User: The target is a DUF302 domain-containing protein from Advenella: MLSTFKRILVATSIIGMSILSNSASAQSPHQFKSAYSFEDTVSRLESGIKDKGMSVFAVIDHAEAAKNAGLTMPPTKVIIFGNPKAGTPLMVKYPALALDLPLRVLVNQDQSGVNVIMHPYQTAFNNLQLPVQDGEALGQAEKLVQKLVMQQ

The starting binder is a nanobody: QVQLQESGGGLVQPGGSLRLSCAASGDGFRILIAGWYRQAPGHQRELVAVKISEDLTFYTESVKGRFTISRDNARKMVYLQMNSLKPEDTAVYYCNANVIDLRDKDLPLDDYWGQGTQVTVSS

Here is the predicted structure of the unmutated complex.
């Protein structure tokens, strides 16, 4: 007699299962305070990366670009860096990683001081469903960045 | 500190085989990236093979299917098996390693090179 109401209650549970698959991939960036001024932080990163046999491919100066457009913003640079010895095998095996390599580190200055910000390499690997153990060299480069800017 | 020493080079006929070895000596480190490079007279040093992990290797196109990089982490050895050798493989072969310094828990990425071993392929 009440079989219709029982069928309605059973049918409402199916929708919840299809939504859950992807929300865990939203990784917070690594963010830490530099022990140094803005200029010294950038200089230590560039020199330290090169001293470890990696390359600095570009430095994007957002505040300079803003100034050239007639606008103002706080000191803000992105250092684009990596090691082709590690990056090339990764991008050959996993071509879509070329969107997320080489590595990038943001240095900016705000009222609280100088910040150093990067995405964990695992963010791109998880989004592409790649084995994160293949990215160990990228993780070591992230540790280098932290050591170069934190107090010893 | 870390020293790399190659061995196994020599003179071989075309179609022959050689196995290069690279011994990493010293203490307090782990090899992260292992590689072999070569330099022919009048040319720049070029990558031959690199091994990032058990399953992640890269070979320059001219050696694919003929050369195999491997390593023994416990003995800190890196190998290059070279089969079906050609005269254009004639070069000095260098071992390269990126290492983790286990005594500096925060940061180890040091890059080391061997002295090189001559491989000569001639009829």
């Amino acid at each position: 007699m009440l079989s219709t109401f029982k069928r309605i209650l059973v049918a409402t549970s199916i929708i919840g299962m299809s939504i859950l698959s992807n929300s865990a991939s939203a990784q917070s960036p690594h963010q830490f305070k530099s022990a140094y001024s803005f200029e010294d932080t950038v200089s230590r990163l560039e020199s330290g990366i090169k001293d470890k046999g990696m390359s600095v491919f570009a430095v994007i100066d957002h505040a300079e670009a803003a100034k050239n457009a007639g606008l103002t913003m706080p000191p803000t640079k992105v250092i684009i860096f990596g090691n082709p010895k590690a990056g090339t095998p990764l991008m050959v095996k996993y071509p879509a990683l070329a969107l997320d390599l080489p590595l990038r580190v943001l240095v900016n200055q705000d009222q609280s001081g100088v910040n150093v910000i990067m995405h964990p390499y695992q963010t791109a690997f998880n989004n592409l469903q790649l084995p994160v153990q293949d990215g160990e060299a990228l993780g070591q480069a992230e540790k280098l960045v932290q050591k170069l800017v934190m107090q010893q | 500190q870390v020293q790399l020493q190659e061995s196994g080079g020599g003179l071989v006929q075309p179609g022959g085989s050689l196995r290069l070895s690279c011994a990493a000596s010293g203490d307090g480190f782990r090899i992260l990236i292992a590689g072999w490079y070569r330099q022919a007279p009048g040319h720049q040093r070029e990558l031959v093979a690199v091994k990032i992990s058990e399953d992640l290797t890269f070979y320059t196109e001219s050696v694919k299917g003929r050369f195999t990089i491997s390593r023994d982490n416990a003995r800190k050895m890196v190998y290059l098996q070279m089969n079906s050798l050609k005269p254009e493989d004639t070069a000095v072969y260098y071992c390269n390693a990126n290492v983790i310094d286990l005594r500096d828990k925060d940061l180890p990425l040091d890059d080391y090179w061997g002295q090189g071993t001559q491989v000569t392929v001639s009829s």

Where do they meet?

Advisor: On a mostly helical surface of the target. A largely nonpolar patch around Ala86, Pro89, Leu90 and Val92 takes the binder's CDR2 loop. CDR1 reaches target Glu136 and Ala137, while CDR3 meets target Lys85, Gln140, Leu144 and Lys147. Numbering is sequential along each chain, with no antibody scheme. All structures and binding effects here are computed predictions, not laboratory measurements.

User: What happens with Arg30His in CDR1 and Asn96His in CDR3?

Advisor: Predicted affinity falls sharply, so the starting design stays. Binder Arg30 forms a salt bridge with target Glu136, while Asn96 only grazes target Lys85. Histidine is shorter than arginine and mostly uncharged, so it probably cannot keep that bridge. However, the candidate cannot be placed reliably, and neither edit can be blamed alone.

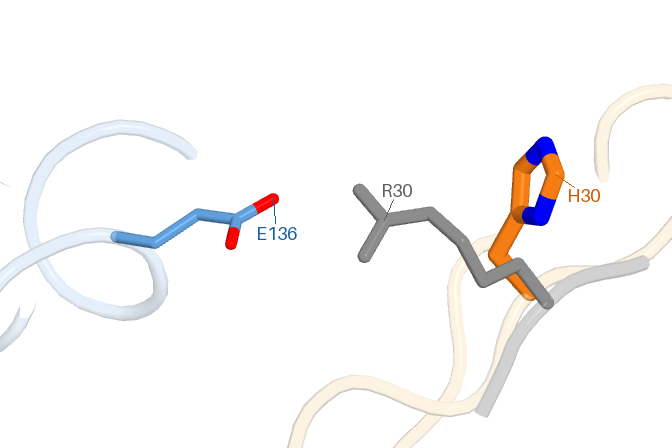
Arg30His beside target Glu136, with the old side chain gray, the new one orange and target residues blue. Here and below, any dashes link polar atoms that lie close in one sampled model; the text follows the consensus of the predictions, so the two can differ.

User: And Asp55Ser in CDR2 with Leu107Glu in CDR3?

Advisor: The pair is predicted to be beneficial and gives the best design so far. Position 55 trades a backbone hydrogen bond with target Lys93 for a hydrogen bond to target Asp134. Leu107 rests against target Leu144 and Lys147, whereas Glu107 forms a salt bridge with that lysine. Removing an acid near an acid and adding one near a base could both help.

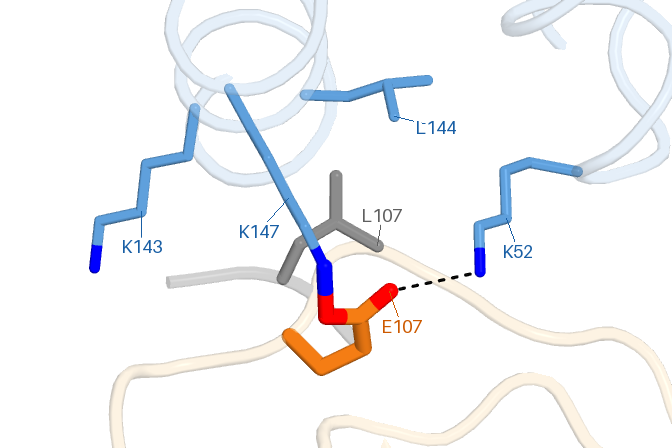
Leu107Glu among target Lys52, Lys143, Leu144 and Lys147.

User: Building on that, what about Leu109Ala in CDR3?

Advisor: It is computed to be neutral and is not kept. Leu109 merely brushes target Lys52. The smaller alanine settles against target Gln140 with a backbone hydrogen bond, but the added contacts bring no clear predicted gain.

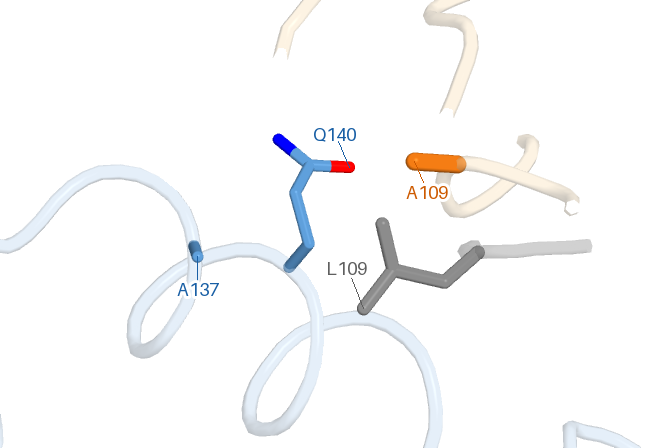
Leu109Ala with target Ala137 and Gln140.

User: How do Ile33Val in CDR1 and Leu56Gln in CDR2 fare?

Advisor: They are predicted to be strongly deleterious and are dropped. Binder Ile33 touches target Ala137, and Leu56 nestles among target Pro89, Leu90, Lys93 and Asp134. The candidate has no dependable pose. A polar amide plausibly suits that greasy patch poorly, though shortening residue 33 may also cost something.

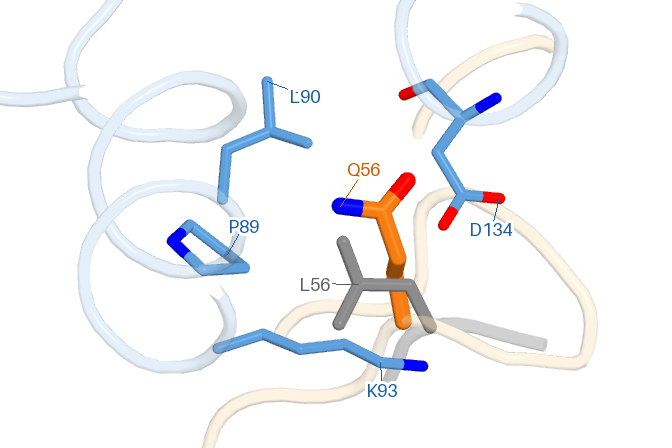
Leu56Gln among target Pro89, Leu90, Lys93 and Asp134.

User: What about Arg30Gly with Ser55Val?

Advisor: This candidate is computed to be highly unfavorable and is discarded. Its placement is uncertain, but glycine cannot reproduce the salt bridge to target Glu136, and valine lacks a hydroxyl to offer target Asp134. Either loss could matter.

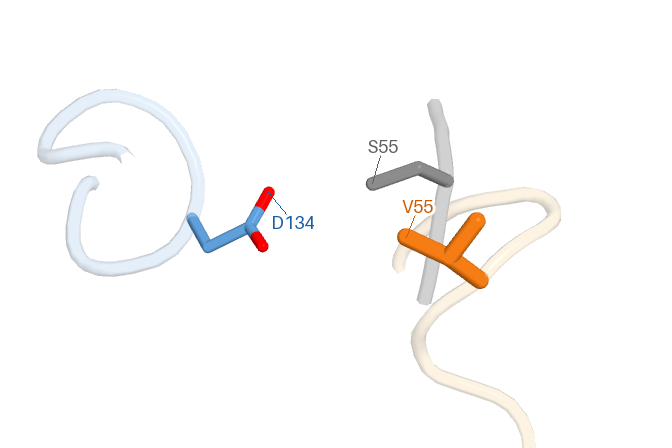
Ser55Val beside target Asp134.

User: And Leu32Tyr in CDR1 with Asp111Gln in CDR3?

Advisor: Predicted affinity holds about level, and neither edit is kept. Tyrosine retains leucine's contacts with target Ala137 and Gln140 but loses Glu136. Gln111 replaces a salt bridge to target Lys85 with a hydrogen bond, suggesting that this particular charge pair is dispensable.

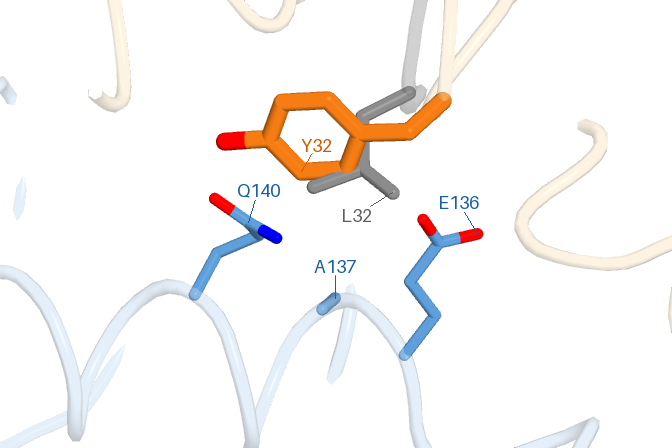
Leu32Tyr with target Glu136, Ala137 and Gln140.

User: What does Leu56Ile do alone?

Advisor: Predicted affinity rises, making this the best design so far. Isoleucine keeps the contacts with target Pro89, Leu90 and Asp134, and here meets Tyr94 in place of Lys93. It is similarly hydrophobic but branches closer to the backbone, so the gain probably comes from shape.

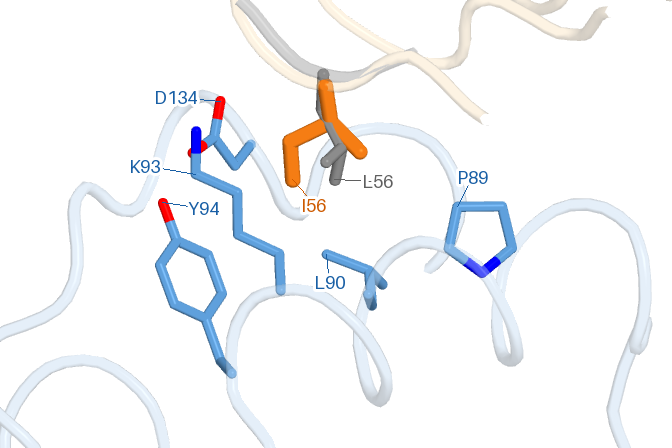
Leu56Ile among target Pro89, Leu90, Lys93, Tyr94 and Asp134.

User: How about Asp104Glu and Asp106Asn in CDR3?

Advisor: They are predicted to be neutral and are left behind. Glu104 loses the aspartate's salt bridge to target Lys147, while residue 106 stays at the fringe near target Lys143. Binder Glu107 may be partner enough for that Lys147.

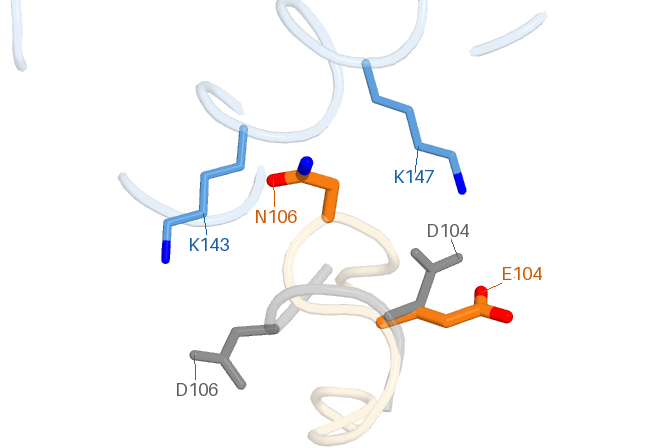
Asp104Glu and Asp106Asn near target Lys143 and Lys147, with the old binder overlaid on the new pose.

User: And Asn96Gln with Pro108Lys in the same loop?

Advisor: The computed effect is unfavorable, so both are dropped. In the best design so far, Asn96 hydrogen-bonds to target Lys85, which the longer glutamine only skims. Lys108 lies against target Gln140, Lys143 and Leu144 but loses proline's backbone hydrogen bond to target Lys52. Lost bonds, a looser loop and positive charge among lysines are all possible costs.

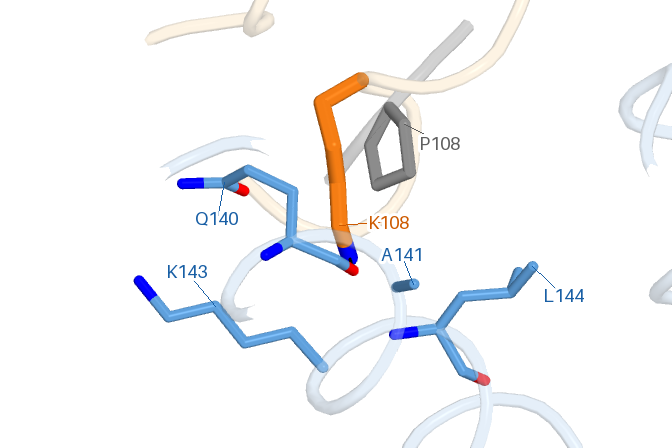
Pro108Lys with target Gln140, Ala141, Lys143 and Leu144.

User: What follows from Ile56Asn and Asp106Gln?

Advisor: Predicted affinity falls steeply, and the candidate is set aside. Asn56 hydrogen-bonds to the backbone of target Pro89 but gives up packing against Leu90, Tyr94 and Asp134. Binder residue 106 has little contact either way. The edits are not separated, but as with glutamine earlier, polarity at 56 is the likelier problem.

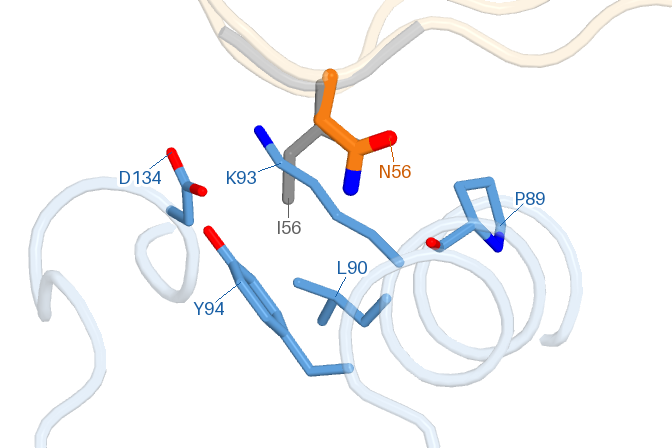
Ile56Asn among target Pro89, Leu90, Lys93, Tyr94 and Asp134.

User: What about Arg30Asn with Ser55His?

Advisor: Together they are predicted to be deleterious and are not kept. Asn30 loses the bridge to target Glu136. Ser55 hydrogen-bonds to target Asp134 and now also makes a backbone hydrogen bond with target Lys93, whereas the bulkier histidine hardly engages either. Both losses may contribute.

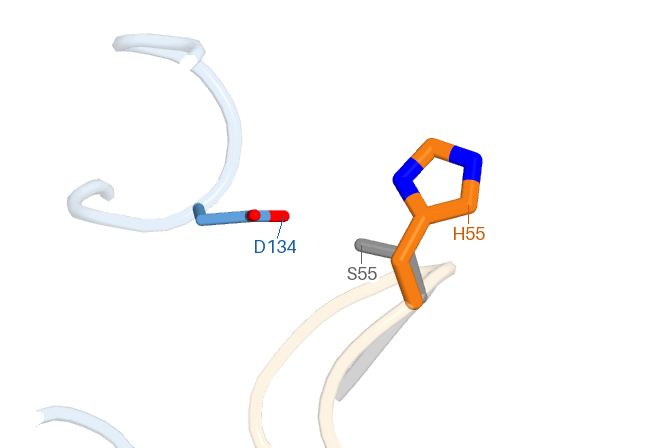
Ser55His beside target Asp134.

User: And Val50Pro in CDR2?

Advisor: Predicted affinity falls, so valine stays. Both residues only graze target Lys85 and Pro89, so their direct contacts do not explain it. Binder Asp111 loses its bridge to target Lys85, perhaps because proline distorts the strand and shifts the interface.

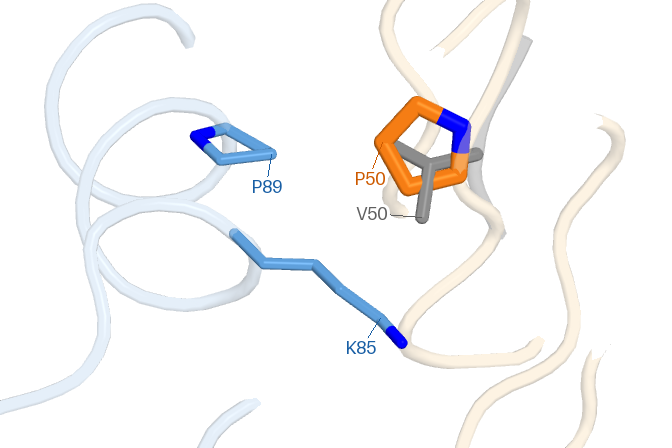
Val50Pro near target Lys85 and Pro89.

User: What if Asn98Asp in CDR3 accompanies Leu109Ala?

Advisor: The combination is computed to be favorable and becomes the best design so far. Asn98 has no stable partner, whereas Asp98 forms a salt bridge with target Lys85 as binder Asp111 loses its own. Ala109 again rests on target Gln140 with a backbone hydrogen bond. Its neutral result on an earlier design points toward Asp98 or cooperation between the two, but no candidate isolates Asn98Asp.

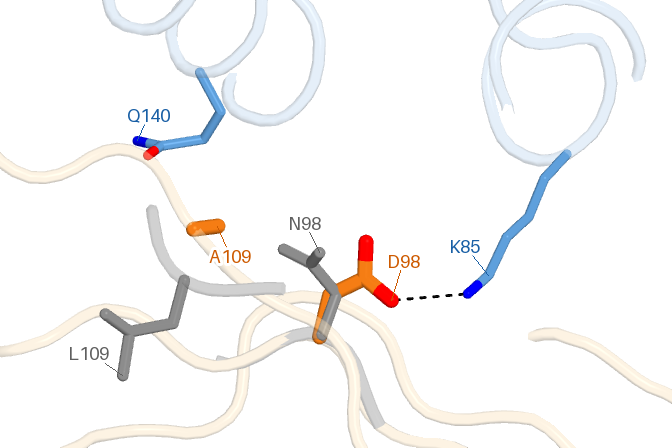
Asn98Asp and Leu109Ala with target Lys85 and Gln140, with the old binder overlaid on the new pose.

User: From there, how do Leu32Tyr and Glu107Pro fare?

Advisor: They are predicted to be deleterious, and neither is kept. Tyr32 makes the same contacts as in the earlier neutral pair, which casts suspicion on Pro107. Proline cannot form the salt bridge to target Lys147, and binder Ala109 also loses its hold on target Gln140, suggesting a reshaped loop.

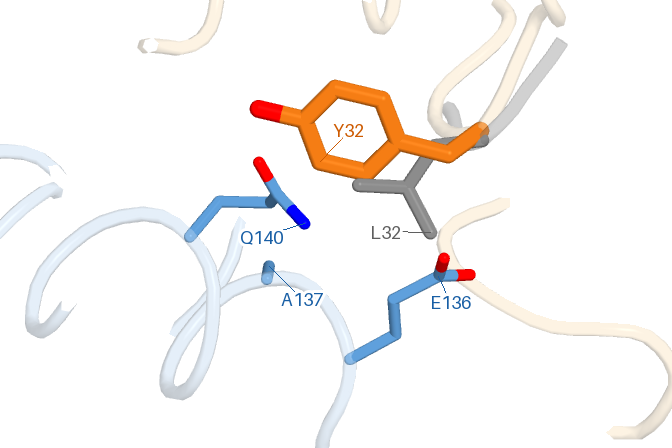
Leu32Tyr beside target Glu136, Ala137 and Gln140.

User: And Ile100Val with Lys105Pro in CDR3?

Advisor: Predicted affinity is essentially unchanged, so the best design so far stands. The shorter valine largely withdraws from target Gln140, while Pro105 preserves the backbone hydrogen bond to target Lys143. New contacts from binder Glu107 to target Lys147 and from Ala109 to target Lys52 accompany the edits.

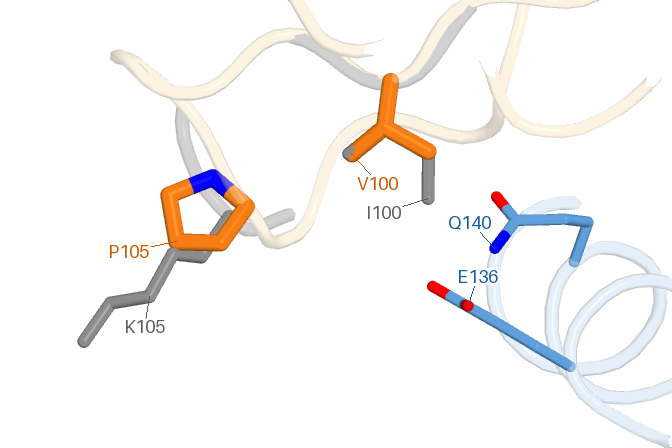
Ile100Val and Lys105Pro with target Glu136 and Gln140.

User: What does Ala109Glu do?

Advisor: It is computed to be unfavorable, and alanine stays. Glutamate still lies against target Gln140, but the backbone hydrogen bond moves from there to target Lys52, and no salt bridge appears. Since leucine and alanine are both tolerated, the cost may be an unpaired charge at the interface.

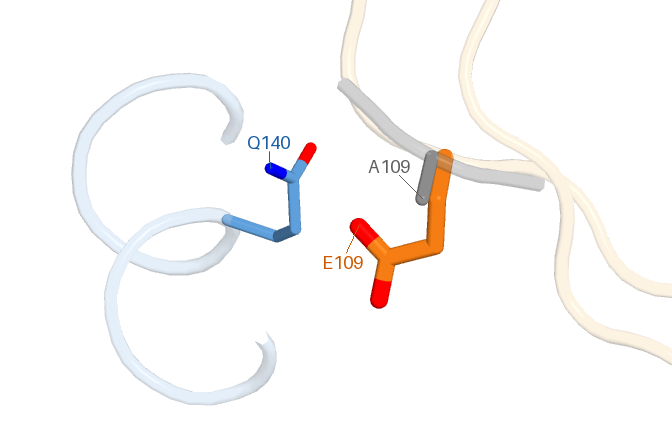
Ala109Glu beside target Gln140.

User: What about Lys105Pro by itself?

Advisor: It is predicted to be neutral and is not adopted. The backbone hydrogen bond to target Lys143 survives, suggesting that the binder's lysine side chain adds little. The similar result with Ile100Val included implies that trimming residue 100 is tolerated too.

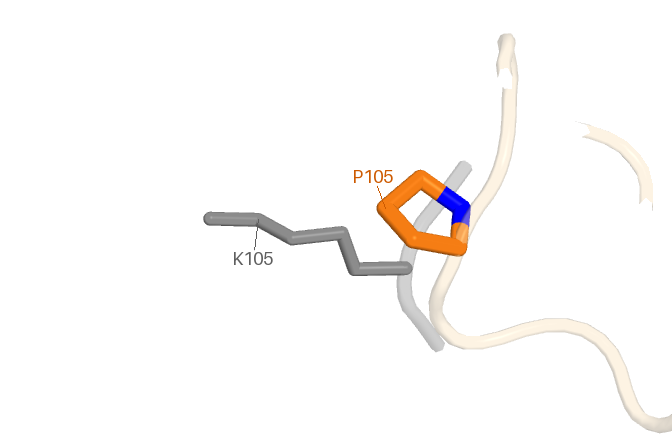
Lys105Pro, with no target residue close enough to be drawn.

User: And Lys105Pro with Asp106Ser?

Advisor: The computed effect is neutral, so neither is carried forward. Pro105 keeps the same backbone bond, and residue 106 goes from no lasting contact to a glancing one with target Lys143. Both side chains probably face mostly solvent.

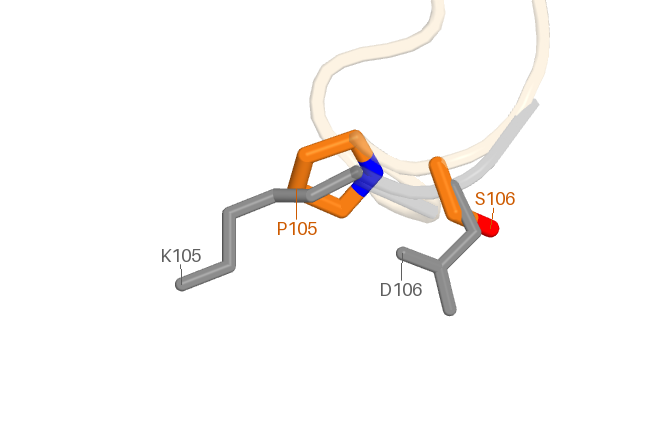
Lys105Pro and Asp106Ser, with no target residue close enough to be drawn.

User: Which design is best overall?

Advisor: The one carrying Asp55Ser, Leu56Ile, Asn98Asp, Leu107Glu and Leu109Ala. It is predicted to bind far better than the start, with a confidently modelled interface.

Its sequence is: QVQLQESGGGLVQPGGSLRLSCAASGDGFRILIAGWYRQAPGHQRELVAVKISESITFYTESVKGRFTISRDNARKMVYLQMNSLKPEDTAVYYCNADVIDLRDKDEPADDYWGQGTQVTVSS

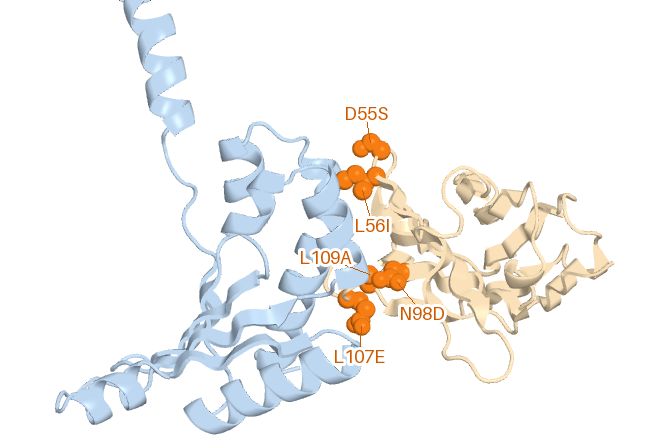
The whole final complex, with the target pale blue, the binder pale orange and side chains that differ from the start as orange spheres.

User: What does this target want from a binder?

Advisor: The predictions favor hydrophobic CDR2 side chains, Ile52, Ile56 and Phe58, over the patch around target Pro89, with isoleucine preferred to leucine at 56. Beside them, the small hydroxyl-bearing Ser53 and Ser55 suit target Asp134.

Around that core, they favor complementary charges: binder Arg30 for target Glu136, and binder Asp98, Glu107 and Asp110 for target Lys85, Lys147 and Lys52, respectively. Binder Asn96 adds a hydrogen bond to target Lys85, while Pro108 and Ala109 lay CDR3 against the target helix from Gln140 to Lys147. Binder positions 104 to 106 appear tolerant.

The predictions disfavor proline at binder position 50 and glutamate at 109. On the less certain evidence of paired edits, they also argue against polar amides at 56, bulkier residues at 55, proline at 107, lysine at 108 and giving up Arg30.